# Side-chain changes in a minibinder for a reverse transcriptase

The target is a reverse transcriptase from Bacillota, possibly a single domain of it.

Target sequence: MRWNLKLYTTGWLNYYAIAGMRSRIQELNRWLKRRIRMYIWKQWKRPKTRIGNLIALGMSVYWAHKNGYTGKGYWRVAGSGILNHTLTDKYLESLGYDDIAKKYEVLHLNY

Starting binder sequence: GLKKEEKALIAKIKADTKELKSLAKDIKKTSKDVDKDAKDNDTPKLMKDANKLGELMLRYNIVDLARLRATHALIDVEEEIKDEEDN

A model of the two together, with the target as the first chain:
């Protein structure tokens, strides 16, 4: 019977659309945080400031000095372990960032 | 019936398409605002505008998904109309 196949196909499309949505929102969340980290790194500007801030955020003195004098572009640094492990999700939230993946999960649960 | 449902889905797809165009414009503008806030070293405003950009992007994806689901529903309704007309 065609109606059984149609119901199965519709359910399958809804399932995959919802799963794809969550993954897309998680990617956008990571992208936005990377952009914020890039701006913070750019604002620090000078190696001495970057070294001091990296140490204050928990990086070892050795690695802070190695990374503070990086010649890498701002966007590349923002996607690296350097800033992911120092400018953490918790730190960005303390600066006022509202995590959009968390917002999506609240809306999804209430939908 | 089915013809009324078809009309409703077409109207929804049109409305969602219009909203997506408006959101795309707002996203572009807000993204430029974030760049400006960063250049001005205004961290509170940077976070405010970054949060706005995130909310616009979230809304965009929600509306885009709703339009996709309405499009699939329209295809199904049009096939059901063909089955009833017995072409």

Every structure and binding outcome here is a computed prediction, and none has been measured.

## Design 1: Leu65Phe

Leu65, in the binder's second helix, rests against the target's Ala17 and Met21. How does phenylalanine fare there?

Prediction: The modelled interaction gets weaker, and no reliable pose emerges. The ring is probably too bulky for this spot. The starting sequence remains the running best.

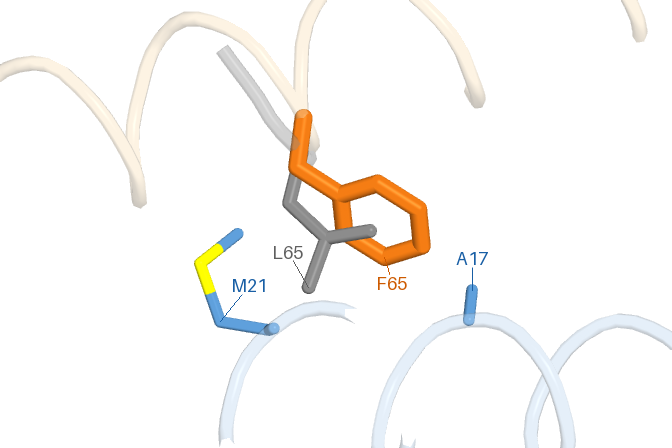
Leu65Phe, with the old side chain gray, the new one orange, and target residues Ala17 and Met21 blue. The close-ups each come from a single predicted structure, whose polar contacts are dashed; the text follows the consensus of the predictions, so the two can differ.

## Design 2: Leu65Ser

What if the same binder leucine, against the target's Ala17 and Met21, becomes a small, polar serine?

Prediction: Predicted affinity is about the same, and leucine stays. Serine only grazes those two residues, which suggests that this position tolerates losing bulk more readily than gaining it.

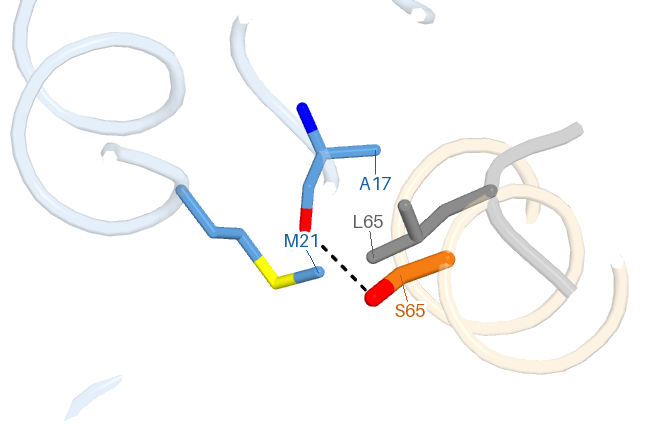
Leu65Ser beside the target's Ala17 and Met21.

## Design 3: Asp35Leu

Asp35, in the binder's first helix, forms a salt bridge with the target's Arg35 and a hydrogen bond to its Tyr39. What does leucine do here?

Prediction: The modelled interaction becomes far weaker, with no dependable pose, and the change is dropped. Leucine can make neither polar contact, which likely explains the loss.

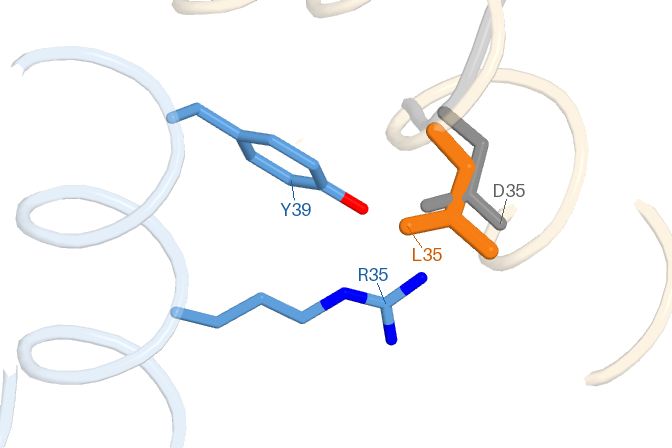
Asp35Leu laid onto the earlier design's pose, with the target's Arg35 and Tyr39.

## Design 4: Asn41Gln

Asn41, in a binder loop, brushes the target's Gln43. Does lengthening it to glutamine matter?

Prediction: Predicted affinity hardly moves, so asparagine stays. The longer amide still only skims Gln43 and apparently adds little.

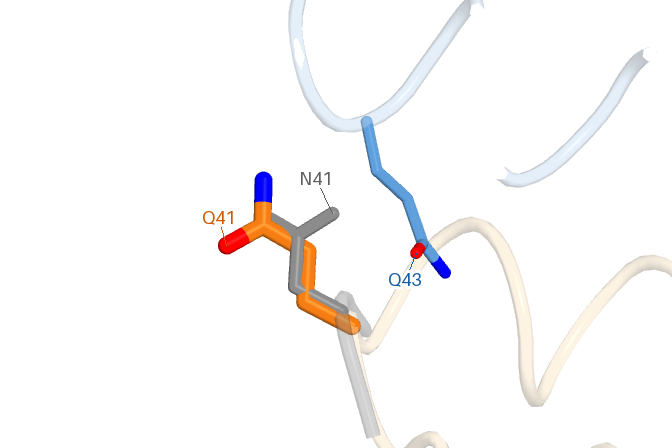
Asn41Gln near the target's Gln43.

## Design 5: Asn61Ala

From the binder's second helix, Asn61 lies against the target's Met21, Arg24 and Ile25 and hydrogen-bonds to Arg24. What follows from trimming it to alanine?

Prediction: The modelled interaction is about as strong as before, and the running best stands. Alanine retains only the Met21 contact, so the partly polar grip of asparagine seems dispensable.

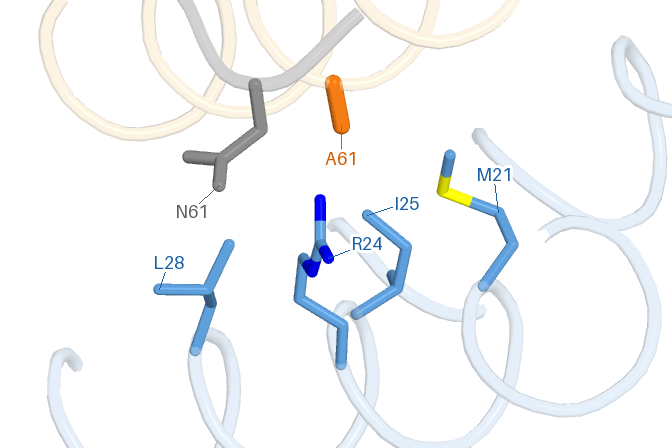
Asn61Ala with the target's Met21, Arg24, Ile25 and Leu28.

## Design 6: Ser31Met

Ser31, in the binder's first helix, has both backbone and side-chain hydrogen bonding with the target's Arg35. How does methionine compare?

Prediction: Predicted affinity is lower, no trustworthy pose is found, and serine stays. Methionine lacks the hydroxyl and may also crowd the arginine.

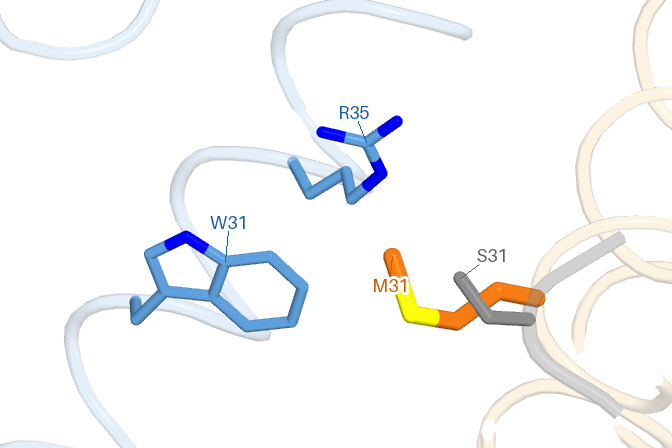
Ser31Met beside the target's Trp31 and Arg35.

## Design 7: Ala50Ile

Ala50, in the binder's second helix, touches the target's Ile36. What happens with a larger, branched isoleucine?

Prediction: The modelled interaction gets stronger, making this the running best. Ile50 reaches the target's Tyr39 and Tyr97 as well as Ile36, probably filling hydrophobic space that alanine leaves open.

Elsewhere, binder Met47 trades target Ile36 for Gly96, and binder Asp83 gains a salt bridge with target Arg2. Binder Asn51 loses contact with target Tyr97, and binder Asn61 loses its hydrogen bond to target Arg24.

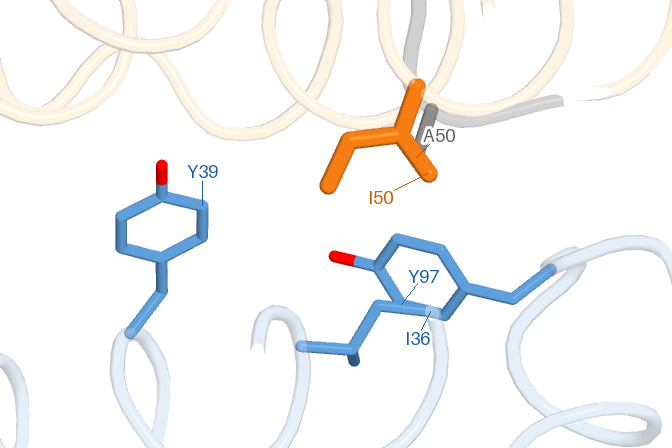
Ala50Ile among the target's Ile36, Tyr39 and Tyr97.

## Design 8: Leu53Phe

A helical turn further along the binder, Leu53 sits against the target's Leu32. What does phenylalanine do there?

Prediction: Predicted affinity falls, and leucine is kept. The ring contacts the target's Trp31 and Leu32, but the pose shifts. The binder's Met47 and Asn51 regain the target's Ile36 and Tyr97, while its Met57, Asp76 and Asp83 lose the target's Trp31, Lys6 and Arg2, respectively. Making room for the ring seems to cost more than it returns.

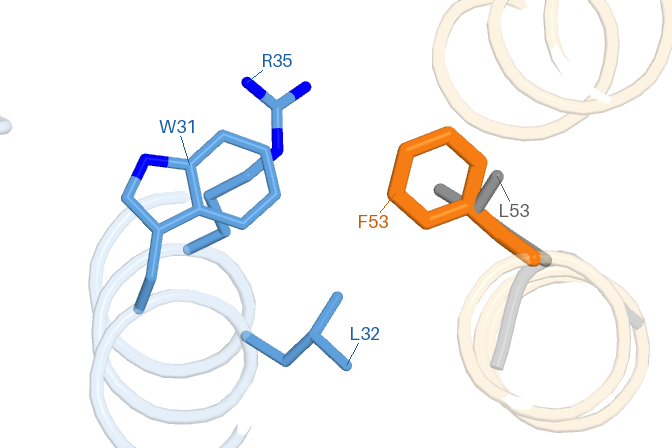
Leu53Phe with the target's Trp31, Leu32 and Arg35.

## Design 9: Asn51Tyr

Asn51, in the binder's second helix, hydrogen-bonds to the backbone of Gly96 and Asp98 in a target loop and leans on Asp98. How does tyrosine fare?

Prediction: The modelled interaction is much weaker, no reliable pose results, and the change is discarded. A large ring probably cannot fit where the small amide meets the backbone.

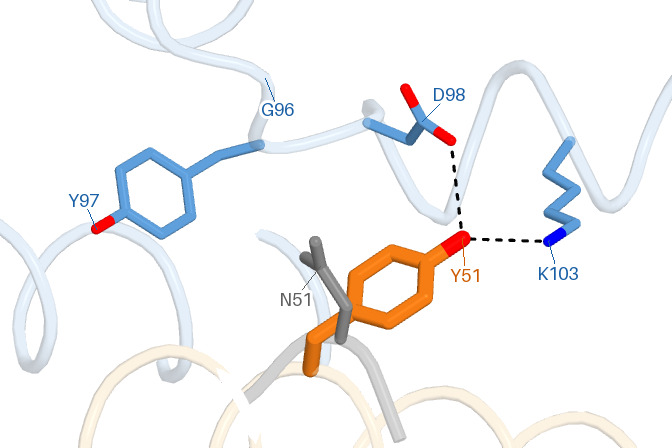
Asn51Tyr near the target's Gly96, Tyr97, Asp98 and Lys103.

## Design 10: Asn51Gln

Glutamine carries the same amide that binder Asn51 offers to the target's Gly96 and Asp98, one carbon further out. What is its effect?

Prediction: Predicted affinity is again far lower, with the pose uncertain, so asparagine stays. Both results suggest that these backbone hydrogen bonds depend on exact reach as well as chemistry.

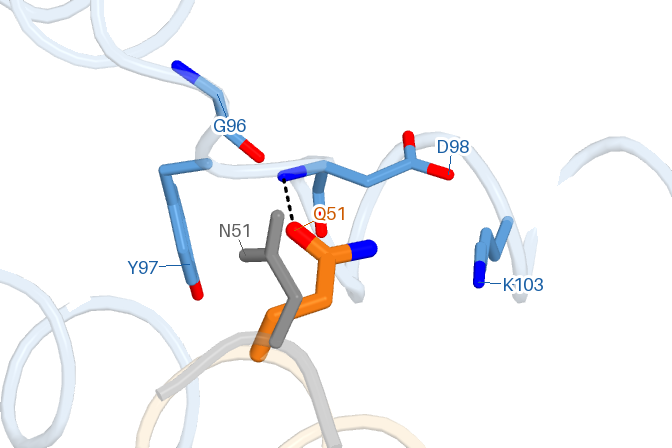
Asn51Gln near the target's Gly96, Tyr97, Asp98 and Lys103.

## Design 11: Leu46Phe

Leu46, early in the binder's second helix, lies against the target's Tyr39. What comes of placing phenylalanine here?

Prediction: The modelled interaction gets far stronger, and the change joins Ala50Ile in the running best. Phe46 contacts both Ile36 and Tyr39 of the target. Binder Thr43 now rests on Tyr39 and hydrogen-bonds to it, while binder Ile50 loses that tyrosine. The ring may both fill the site more fully and settle Tyr39 against Thr43.

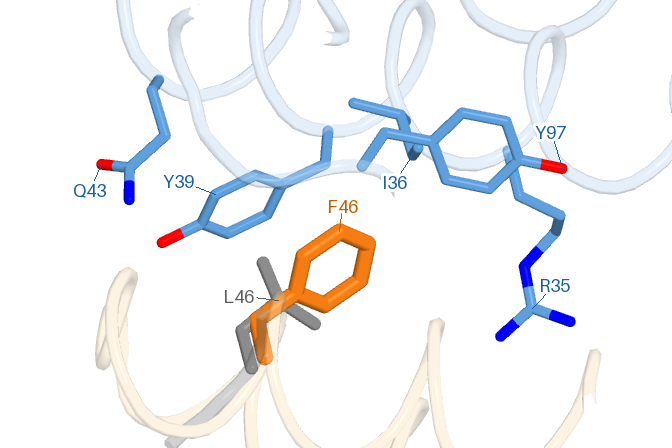
Leu46Phe among the target's Arg35, Ile36, Tyr39, Gln43 and Tyr97.

## Design 12: Leu68Arg

Leu68, in the binder's second helix, makes only glancing contact with the target's Ala17. Does a charged arginine make a difference?

Prediction: Predicted affinity is higher, and Arg68 enters the running best. It has no consistent partner on the target, so the contacts do not explain the gain.

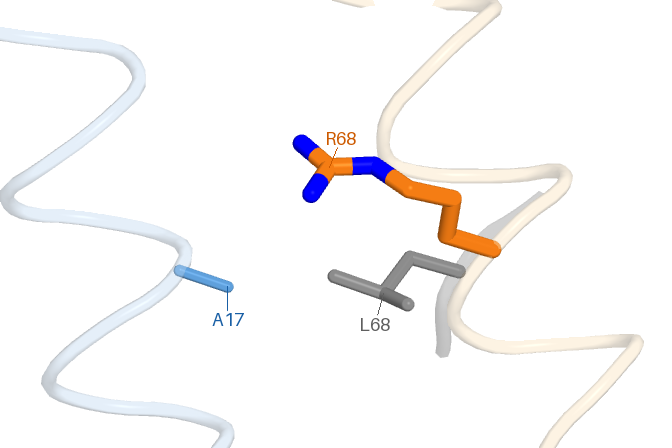
Leu68Arg near the target's Ala17.

## Design 13: Glu55Asp

Glu55, in the binder's second helix, lies along the target's Lys103 and forms a salt bridge with it, close to the target's like-charged Asp98. How does the shorter aspartate compare?

Prediction: The modelled interaction holds roughly steady, and glutamate stays. Aspartate keeps the salt bridge and the nearness to Asp98, probably preserving the balance of charges. The close packing against Lys103 goes, as does binder Glu79's salt bridge with target Lys6.

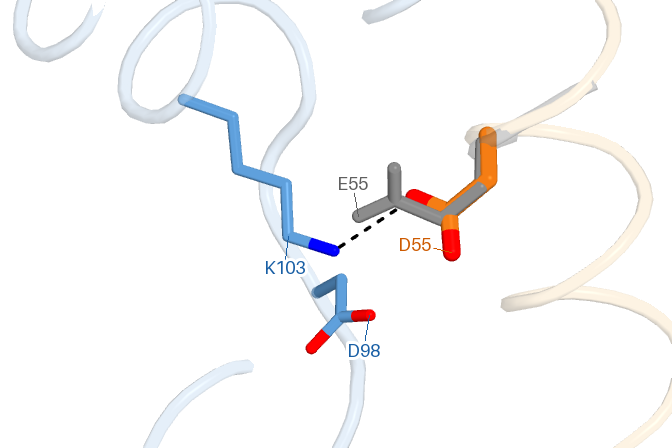
Glu55Asp with the target's Asp98 and Lys103.

## Design 14: Ile50Ala

In the running best, binder Ile50 contacts the target's Leu32, Ile36 and Tyr97. With Phe46 now nearby, what does returning to alanine do?

Prediction: Predicted affinity drops, so isoleucine is retained. Alanine reaches only Ile36. Binder Met47 also loses target Leu95, and binder Leu53 moves from target Leu32 to Trp31. Hydrophobic bulk here appears useful with or without Phe46.

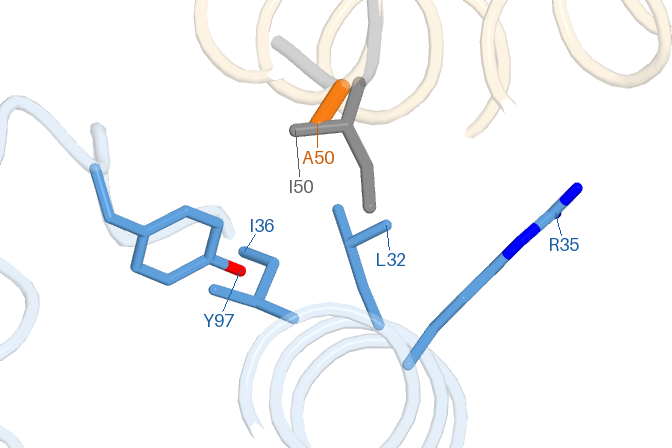
Ile50Ala among the target's Leu32, Arg35, Ile36 and Tyr97.

## Design 15: Met47Ile

Met47, in the binder's second helix, lies across the target's Leu95, Gly96 and Tyr97. What if it becomes isoleucine?

Prediction: There is little difference in predicted affinity, and methionine stays. Isoleucine keeps Leu95 and Gly96 and exchanges Tyr97 for the target's Ile36, while binder Phe46 picks up target Arg35. The site seems to accept either hydrophobic shape.

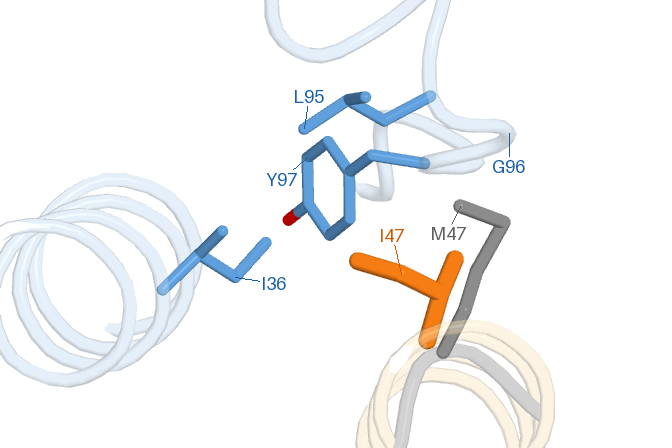
Met47Ile beside the target's Ile36, Leu95, Gly96 and Tyr97.

## Design 16: Asp35Asn

Binder Asp35 still forms its salt bridge with the target's Arg35, though it no longer bonds to Tyr39. What happens with neutral asparagine?

Prediction: The modelled interaction is essentially unchanged, and aspartate stays. Asparagine hydrogen-bonds to Arg35, which binder Phe46 now touches too. The binder's Arg69 and Glu79 lose the target's Ile18 and Lys6, respectively. Set beside Asp35Leu, made in the starting binder, this suggests that polarity matters more here than charge.

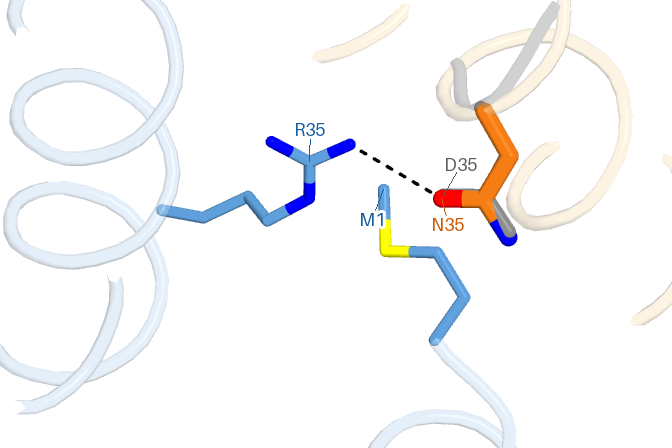
Asp35Asn, with the old binder laid onto the new pose, and the target's Met1 and Arg35.

## Design 17: Phe46Leu

Binder Phe46 now nestles against the target's Ile36, Tyr39 and Tyr97. How does the original leucine compare in this setting?

Prediction: Predicted affinity is far lower, and phenylalanine is kept. Leucine touches only Tyr39, and binder Thr43 loses all its contacts with that tyrosine. The binder's Val34 and Asp35 engage Tyr39 instead, apparently without making up the loss.

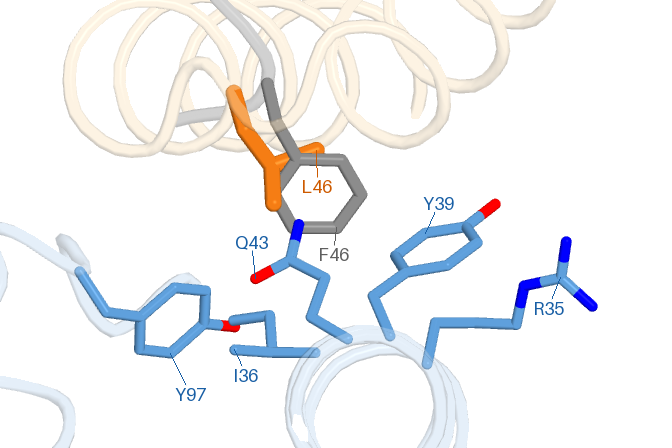
Phe46Leu among the target's Arg35, Ile36, Tyr39, Gln43 and Tyr97.

## Design 18: Asp42Tyr

Asp42, in the binder's loop, just reaches the target's Tyr39. What does a tyrosine do in its place?

Prediction: The modelled interaction stays about level, and the change is not carried forward. The new ring also only brushes Tyr39, suggesting a peripheral position. Binder Asp76 no longer rests against target Lys6.

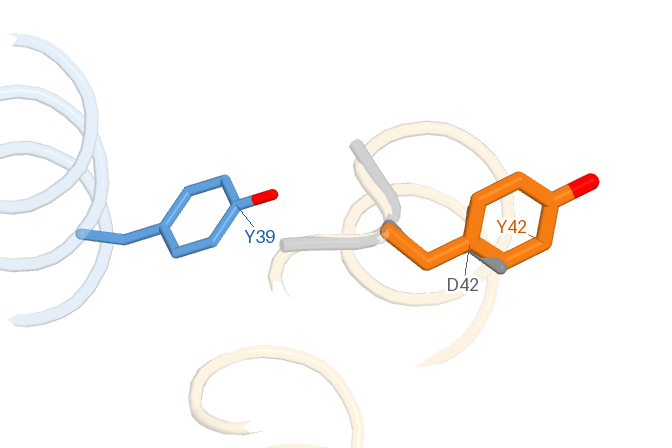
Asp42Tyr near the target's Tyr39.

## Design 19: Phe46Met

Methionine is hydrophobic and flexible. What happens when it replaces binder Phe46 against the target's Ile36, Tyr39 and Tyr97?

Prediction: The modelled interaction gets weaker, so phenylalanine stays. Methionine contacts only Tyr39, which binder Thr43 again releases, although the binder's Ser31 and Asp35 gain hydrogen bonds to the target's Arg35 and Tyr39, respectively. As with leucine, the likely shortfall is the lack of a broad, flat ring.

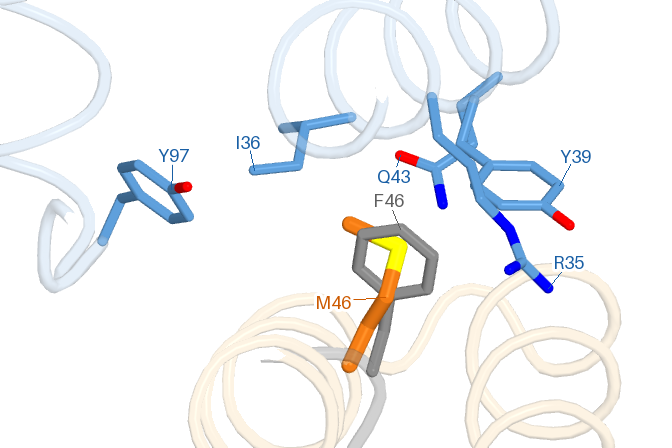
Phe46Met among the target's Arg35, Ile36, Tyr39, Gln43 and Tyr97.

## Ala50Ile, Leu46Phe and Leu68Arg together

Design 12 carries these three changes and is the best overall, with far higher predicted affinity than the start.

Final binder sequence: GLKKEEKALIAKIKADTKELKSLAKDIKKTSKDVDKDAKDNDTPKFMKDINKLGELMLRYNIVDLARRRATHALIDVEEEIKDEEDN

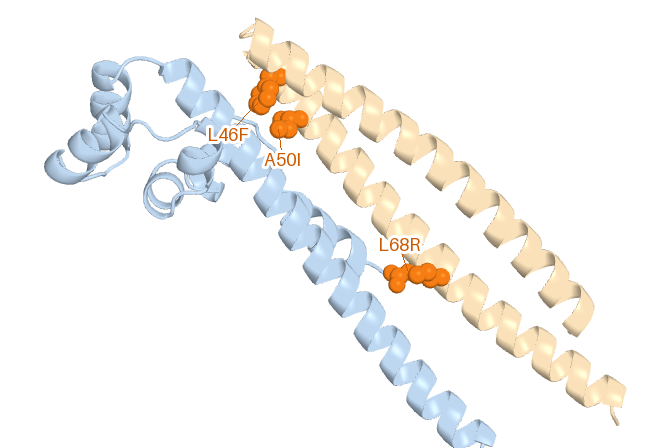
The whole final complex, with the target pale blue, the binder pale orange, and side chains that differ from the start as orange spheres.

## What this target wants from a binder

The predictions favor filling the hydrophobic patch formed by the target's Leu32, Ile36, Tyr39 and Tyr97. Phenylalanine suits binder position 46, where it comes with hydrogen bonding between binder Thr43 and target Tyr39, and isoleucine suits position 50. Position 47 accepts methionine or isoleucine.

Around that patch, they favor asparagine at binder position 51 for the target's loop backbone, and aspartate or asparagine at 35 for the target's Arg35. Serine is preferred to methionine at 31, at least in the starting binder. Arginine is preferred to leucine at 68, for reasons the contacts leave open. The changes tried at 41, 42, 55 and 61 matter little.

The predictions disfavor phenylalanine at binder positions 53 and 65, leucine at 35, longer side chains at 51, and giving up either the ring at 46 or the bulk at 50.